The starting design was an 86-residue minibinder that lay against a bacterial ferrous iron transporter FeoA-like domain-containing protein, pairing one strand with a target strand and resting a helix alongside.

Target sequence: MALVEVNKGIKVVLNNIAYGASLKRKLQDMGLTPGVEFTVISKTSHGPLIIELRGARVALGRGIAEKIDVSIA

Starting binder: DEEEELEIEIAMLYLAMRVLEKFGWDVDGENEGVGRVLVLRKKNGKYYLTAFSPNHPPVYMRFKVENLEKIEITAYQGDKEITLKQ

Modelled complex:
């Protein structure tokens, strides 16, 4: 399912990032690699998704969140 | 304490987005900001943020935080520097 669809408080596992190579590489370098677990910690109707990943807080634009495929953990 | 720290960190992320607007990043980032990512990290008791996208040079930020109502951000993009207080 697309990360943008995941509700606040839900832990997920990353399957894939369907984005351009440059940004995908930067996301992978910070730990968004296939199989990683992370949690959606804040979400608004029109704003970014905020996740917790390995102790970092990451705000993702909804356009990126639409292209990140996850499974519920 | 843990719950309060999380609230402060979320507030820091939202304030950082307002700072990015002053560097000319898209206010309506939902339409243009397909690649916008903000990463907030804590190192040695201090907060640092890196903002990046394919369309803009990166912006780096440092924070002075006393509480939810007293957050100061100093941000850099190349030679340009902005300070914002809440």
């Amino acid at each position: 399912m697309a990360l943008v669809e995941v509700n606040k408080g839900i832990k997920v596992v990353l399957n894939n990032i369907a984005y351009g190579a440059s940004l995908k590489r930067k996301l992978q370098d910070m730990g968004l690699t296939p199989g990683v677990e992370f949690t959606v910690i804040s979400k608004t109707s029109h704003g970014p998704l905020i996740i917790e990943l390995r102790g970092a807080r990451v705000a993702l634009g909804r356009g990126i969140a639409e292209k990140i495929d996850v499974s519920i953990a | 304490d843990e719950e309060e720290e999380l609230e402060i960190e979320i507030a820091m992320l939202y304030l950082a987005m307002r700072v990015l607007e002053k560097f000319g990043w898209d206010v309506d980032g939902e339409n243009e900001g397909v690649g916008r990512v903000l990463v907030l990290r804590k190192k040695n008791g201090k907060y640092y943020l890196t903002a990046f996208s394919p369309n803009h040079p990166p912006v780096y930020m440092r924070f002075k935080v006393e509480n939810l109502e007293k957050i100061e951000i100093t941000a850099y993009q190349g030679d340009k520097e902005i300070t914002l207080k809440q």

Binder Arg36, Leu38 and Leu40 formed backbone hydrogen bonds with target Gly61, Ala59 and Arg57. Binder Val37, Val39 and Phe52 covered a largely nonpolar patch including target Leu23, Leu27 and Met30. The binder's first helix leaned on target Pro48 and Ile50, and its Glu9 formed a salt bridge with target Arg57.

All structures and binding changes here were computed, and none was checked by experiment. Each variant was built on the best design so far, the incumbent.

## Variant 1

Lysine in place of Asn31 versus the incumbent: predicted advantage to the incumbent. This loop asparagine had no steady target contact, so the contacts did not explain why the variant could not be placed reliably.

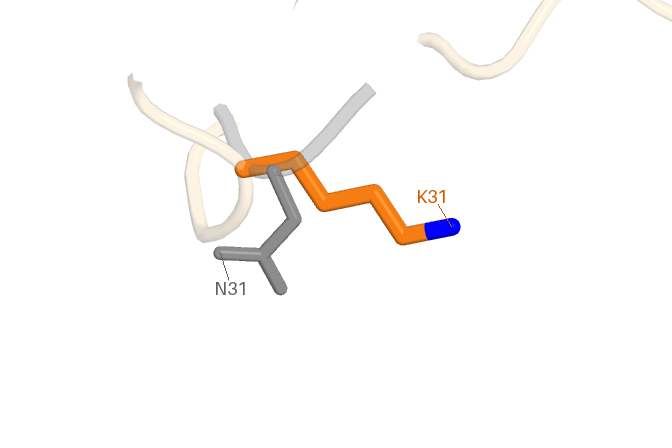
Lysine (orange) in place of Asn31 (gray), with no target residue (blue elsewhere) near enough to draw. In every panel, a dashed line is a polar contact in that particular model; the text goes by what most predictions agree on, which may be fewer bonds.

## Variant 2

The form with glycine in place of Glu69 was predicted to perform on a par with the incumbent. Neither residue engaged the target from this loop, and the swap was not kept.

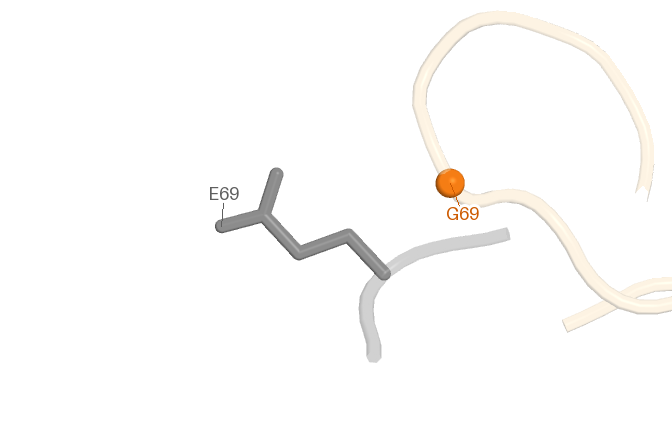
Glycine in place of Glu69, with the old binder overlaid on the new pose.

## Variant 3

Phenylalanine in place of Val34 and aspartate in place of Arg41 were modelled together and appeared to impair binding. Phe34 met target Tyr19 and Gly63 and bonded to the Ile64 backbone, but binder Gly35 lost its hydrogen bond to Tyr19. Asp41 only grazed target Ala56. Either swap could have been responsible.

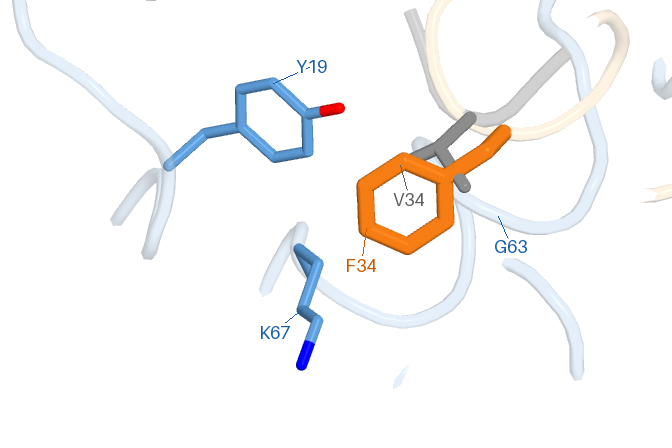
Phenylalanine in place of Val34, near target Tyr19, Gly63 and Lys67.

## Variant 4

Glutamine in place of Leu38 left the modelled binder about as sticky as before and was not kept. It preserved the backbone bond to target Ala59 and added packing there, suggesting that the strand pairing did not require leucine.

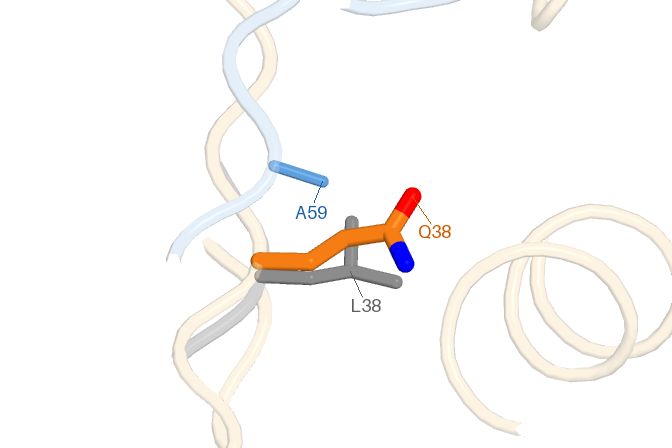
Glutamine in place of Leu38, beside target Ala59.

## Variant 5

Introducing methionine in place of Leu13 and tyrosine in place of Phe52 lowered predicted affinity. Leu13 had rested on target Ile50 and Ala59, and Phe52 on target Leu23 and Lys26. With both nonpolar contacts altered, no dependable binding arrangement emerged.

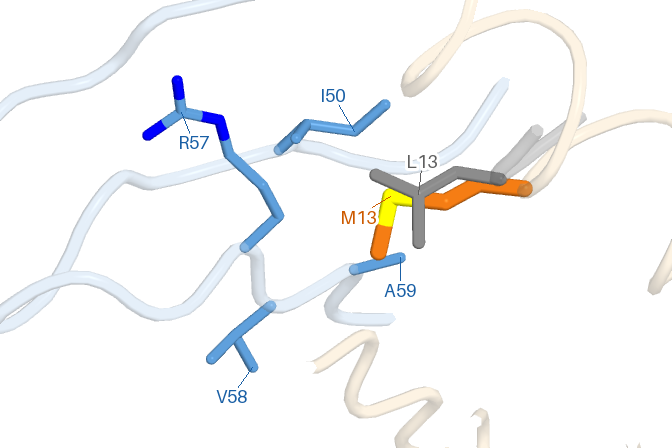
Methionine in place of Leu13, near target Ile50 and Ala59.

## Variant 6

Serine in place of Glu30 versus the incumbent: a predicted tie, so glutamate stayed. The shorter serine gave up contact with target His46, which apparently contributed little.

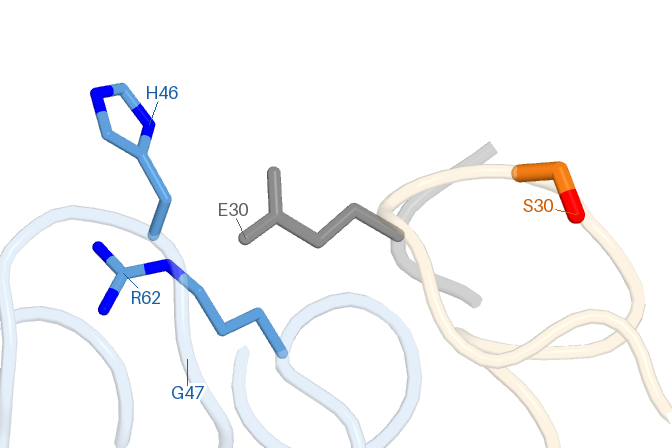
Serine in place of Glu30, near target His46, Gly47 and Arg62.

## Variant 7

The form with isoleucine in place of Leu38 and leucine in place of Val39 was predicted to perform far worse, and its position was uncertain. Leu38 had paired with target Ala59, while Val39 fitted against target Met30 and Val58. Both swaps preserved hydrophobicity, so side-chain shape may have mattered.

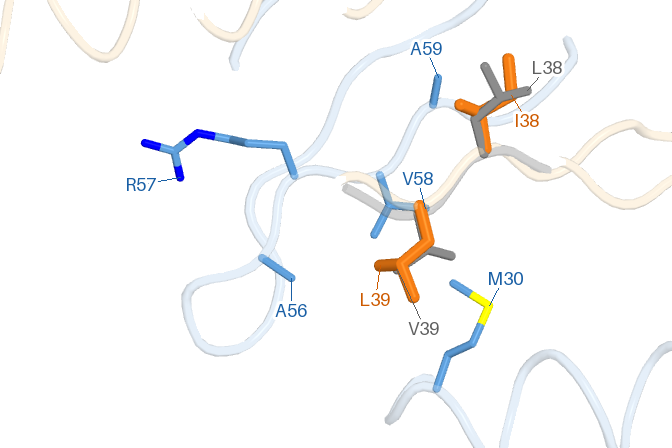
Isoleucine and leucine in place of Leu38 and Val39, near target Met30, Val58 and Ala59.

## Variant 8

Tryptophan in place of Leu13, modelled with serine in place of Gly35, appeared to impair binding severely. No credible complex formed. The large indole may not have fitted against target Ile50 and Ala59, or serine may have disturbed the loop that bonded to target Tyr19.

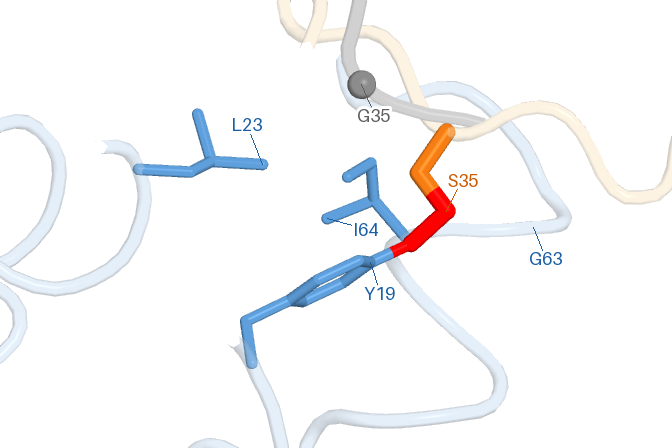
Serine in place of Gly35, near target Tyr19 and Ile64.

## Variant 9

Methionine in place of Gly35 and isoleucine in place of Val37 made the modelled binder less sticky. Gly35 had bonded to target Tyr19, and Val37 had nestled against target Leu27 and Leu60. Crowding was possible, but the variant's placement was too uncertain to tell.

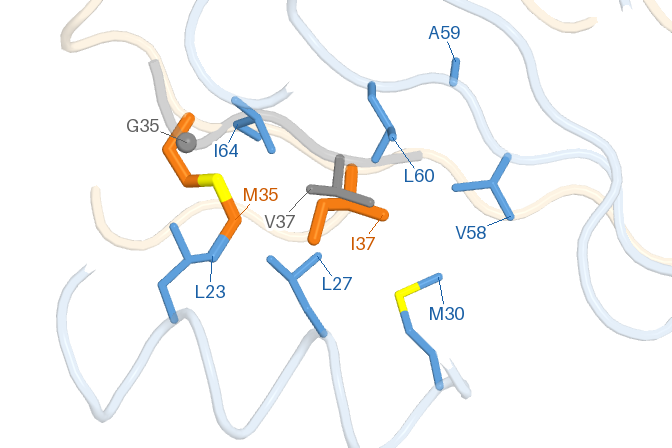
Methionine and isoleucine in place of Gly35 and Val37, near target Leu27, Leu60 and Ile64.

## Variant 10

Introducing phenylalanine in place of Met17 and leucine in place of Phe52 reduced predicted affinity. Phe17 kept target Pro48 and reached Ala59, and binder Val37 gained target Met30. However, Leu52 held only target Lys26, and losing the ring against target Leu23 may have outweighed those gains.

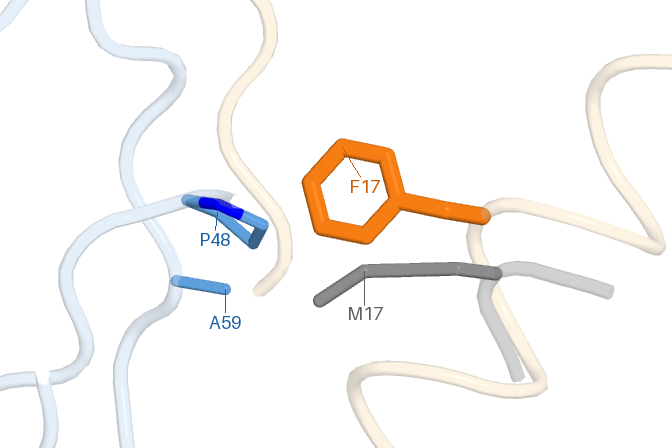
Phenylalanine in place of Met17, beside target Pro48 and Ala59.

## Variant 11

Serine in place of Glu9 plus aspartate in place of Gly29 versus the incumbent: predicted advantage to the variant. Ser9 traded the salt bridge with target Arg57 for a hydrogen bond. Where glycine had made no steady contact, Asp29 reached target Gly47, Pro48 and Arg62, whose positive charge plausibly suited it. Both swaps were carried forward, their separate effects unknown.

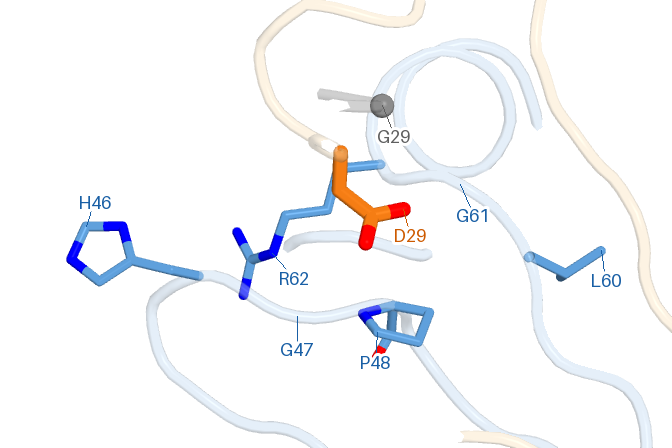
Aspartate in place of Gly29, near target Gly47, Pro48 and Arg62.

## Variant 12

The form with tyrosine in place of Arg36 was predicted to perform far better and became the incumbent. Tyr36 kept the backbone bond to target Gly61 and now lay against that glycine and target Pro48, surfaces likely to suit a flat ring. Binder Val34 gained a backbone bond to target Gly63, and binder Val37 reached target Ile64, although the bond from binder Gly35 to target Tyr19 disappeared.

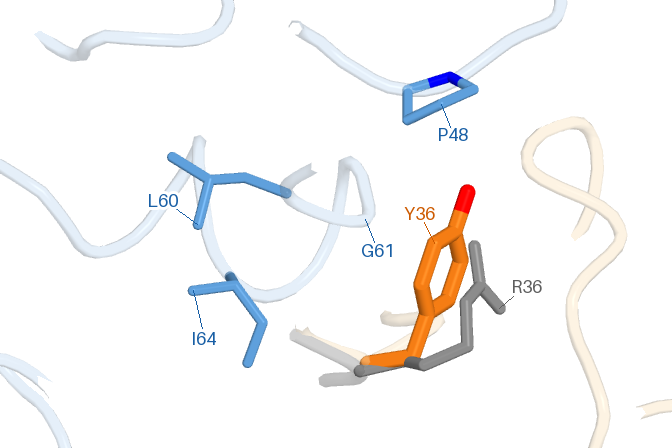
Tyrosine in place of Arg36, beside target Pro48 and Gly61.

## Variant 13

Leucine in place of Glu4 and alanine in place of Gly35 were modelled together and appeared to enhance binding, so both were kept. Ala35 settled against target Ile64, which glycine had only brushed, while binder position 4 made no steady contact either way. The added methyl was a plausible cause, though it was not tested alone.

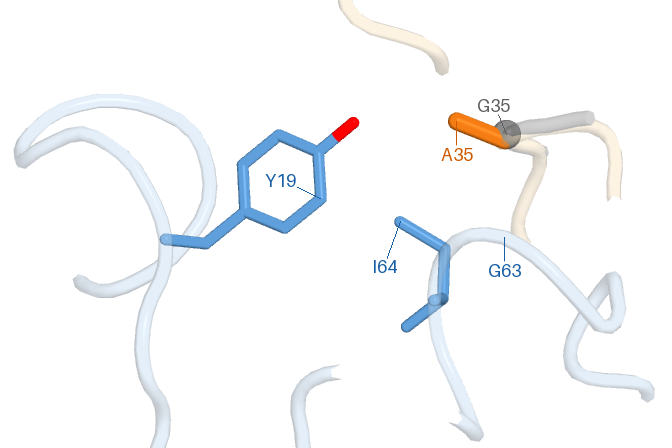
Alanine in place of Gly35, near target Tyr19, Gly63 and Ile64.

## Variant 14

Tyrosine in place of Asp29 rendered the modelled binder far less sticky. The ring lay against target His46, Gly47 and Pro48, abandoning aspartate's packing on target Arg62 and hydrogen bond to its backbone. A new salt bridge from binder Glu32 to Arg62 apparently could not compensate, and Glu32 now sat near the like-charged target Glu66.

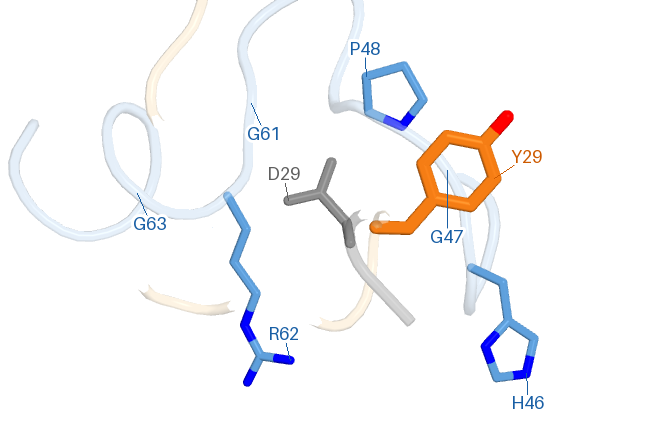
Tyrosine in place of Asp29, near target His46, Gly47, Pro48 and Arg62.

## Variant 15

Introducing glutamate in place of Ile10 and lysine in place of Gly33 lowered predicted affinity. Glu10 exchanged nonpolar contact with target Ile50 for a hydrogen bond to target Ser42. Lys33 formed a salt bridge with target Glu66, but binder Asp29 lost its hold on target Arg62. The new polar links seemed a poor trade.

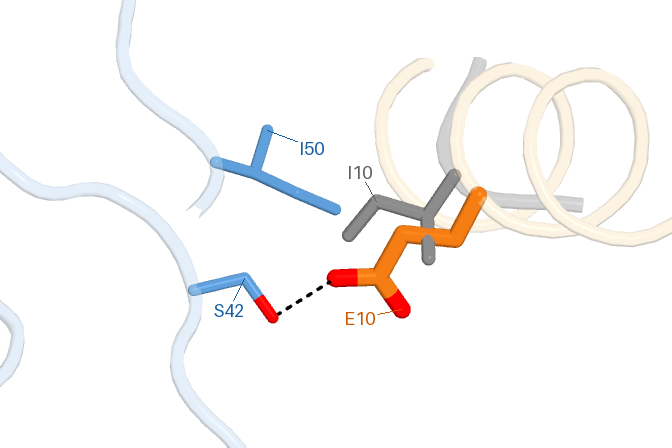
Glutamate in place of Ile10, beside target Ser42 and Ile50.

## Variant 16

Serine in place of Asp29 plus phenylalanine in place of Tyr36 versus the incumbent: predicted advantage to the incumbent. Phe36 retained tyrosine's contacts, whereas Ser29 touched target His46 and Gly47 but let go of Arg62. That again implicated the loss of aspartate, without excluding a role for the tyrosine hydroxyl.

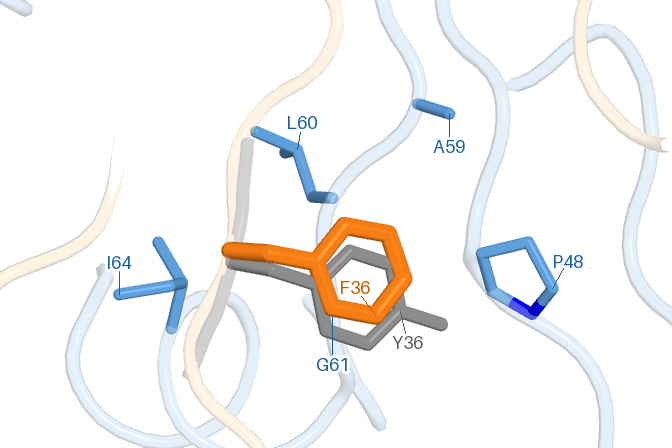
Phenylalanine in place of Tyr36, beside target Pro48 and Gly61.

## Variant 17

The form with phenylalanine in place of Leu13 and lysine in place of Pro54 was predicted to perform worse. Phe13 spread onto target Arg57 and Val58, but binder Leu6 and Ile10 came off target Arg57 and Ile50 respectively, perhaps because the helix shifted. Lys54 merely skimmed target Tyr19, where proline had packed.

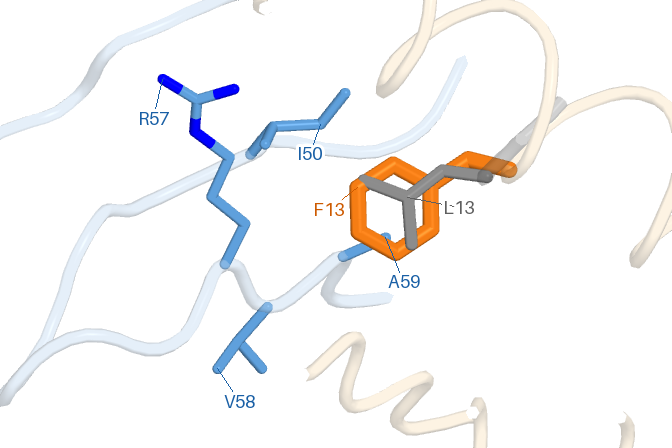
Phenylalanine in place of Leu13, near target Ile50, Arg57, Val58 and Ala59.

## Variant 18

Tryptophan in place of Glu5, modelled with tyrosine in place of Leu38, appeared to impair binding greatly. Trp5 touched target Arg57 but could not keep the salt bridge. Tyr38 met target Val58 and lost the backbone bond to Ala59, while binder Val34 lost its bond to target Gly63, suggesting that the pairing had loosened.

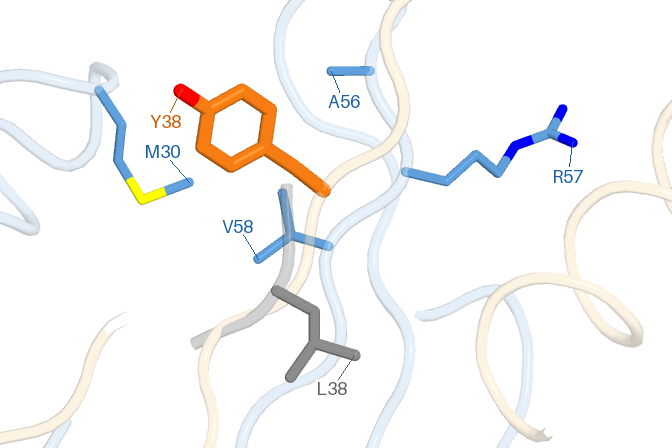
Tyrosine in place of Leu38, near target Arg57 and Val58, with the old binder overlaid on the new pose.

## Variant 19

Tryptophan in place of Leu40 made the modelled binder much less sticky. It kept the backbone bond to target Arg57 and added packing from there to Ala59. Yet binder Ile10 and Tyr14 left target Ile50 and Pro48, as though the bulky ring had displaced the helix.

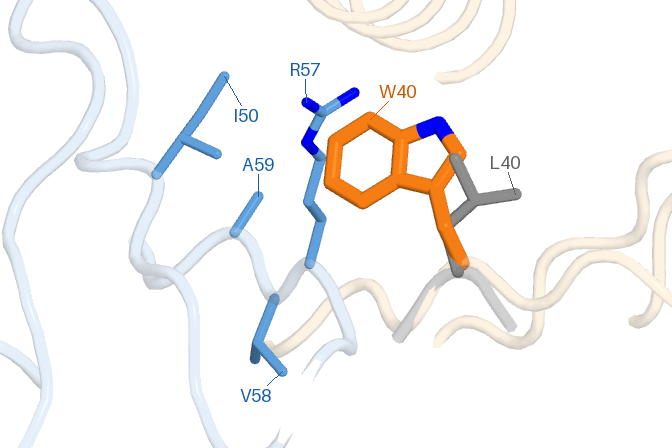
Tryptophan in place of Leu40, near target Ile50, Arg57, Val58 and Ala59.

## The resulting design

Variant 13 was the overall best, with a confidently modelled interface and far better predicted binding than the start. It carried Leu4, Ser9, Asp29, Ala35 and Tyr36.

Final binder: DEELELEISIAMLYLAMRVLEKFGWDVDDENEGVAYVLVLRKKNGKYYLTAFSPNHPPVYMRFKVENLEKIEITAYQGDKEITLKQ

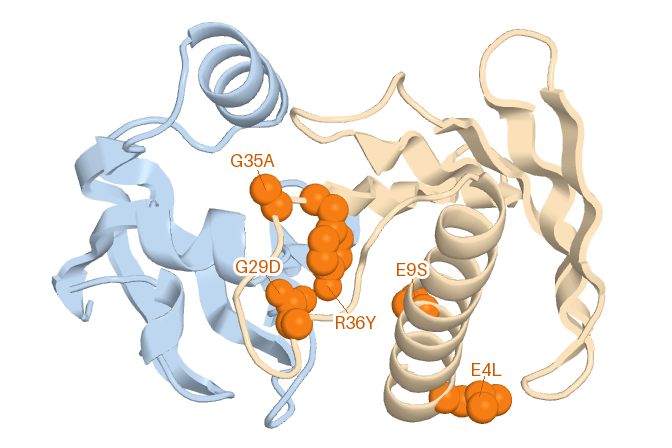
The final complex, with the target pale blue, the binder pale orange and the changed side chains as orange spheres.

The predictions favored a binder whose backbone at positions 34, 36, 38 and 40 paired along target Arg57 to Gly63. The best-supported side chains were tyrosine at 36, covering target Pro48 and Gly61, and aspartate at 29, holding target Arg62. Less certainly, they favored a small alanine at 35, valines at 37 and 39 and phenylalanine at 52 on the target's nonpolar patch. On the binder helix, aliphatic Ile10 and Leu13 covered target Ile50, while polar Glu5 and Ser9 engaged target Arg57.

The predictions argued against replacing binder Asp29 or putting tryptophan at 40. Rings at 13 or 38 also fared poorly, though always alongside another swap. Extra contacts were generally disfavored when they came at the cost of the backbone pairing, the helix packing or the hold on target Arg62.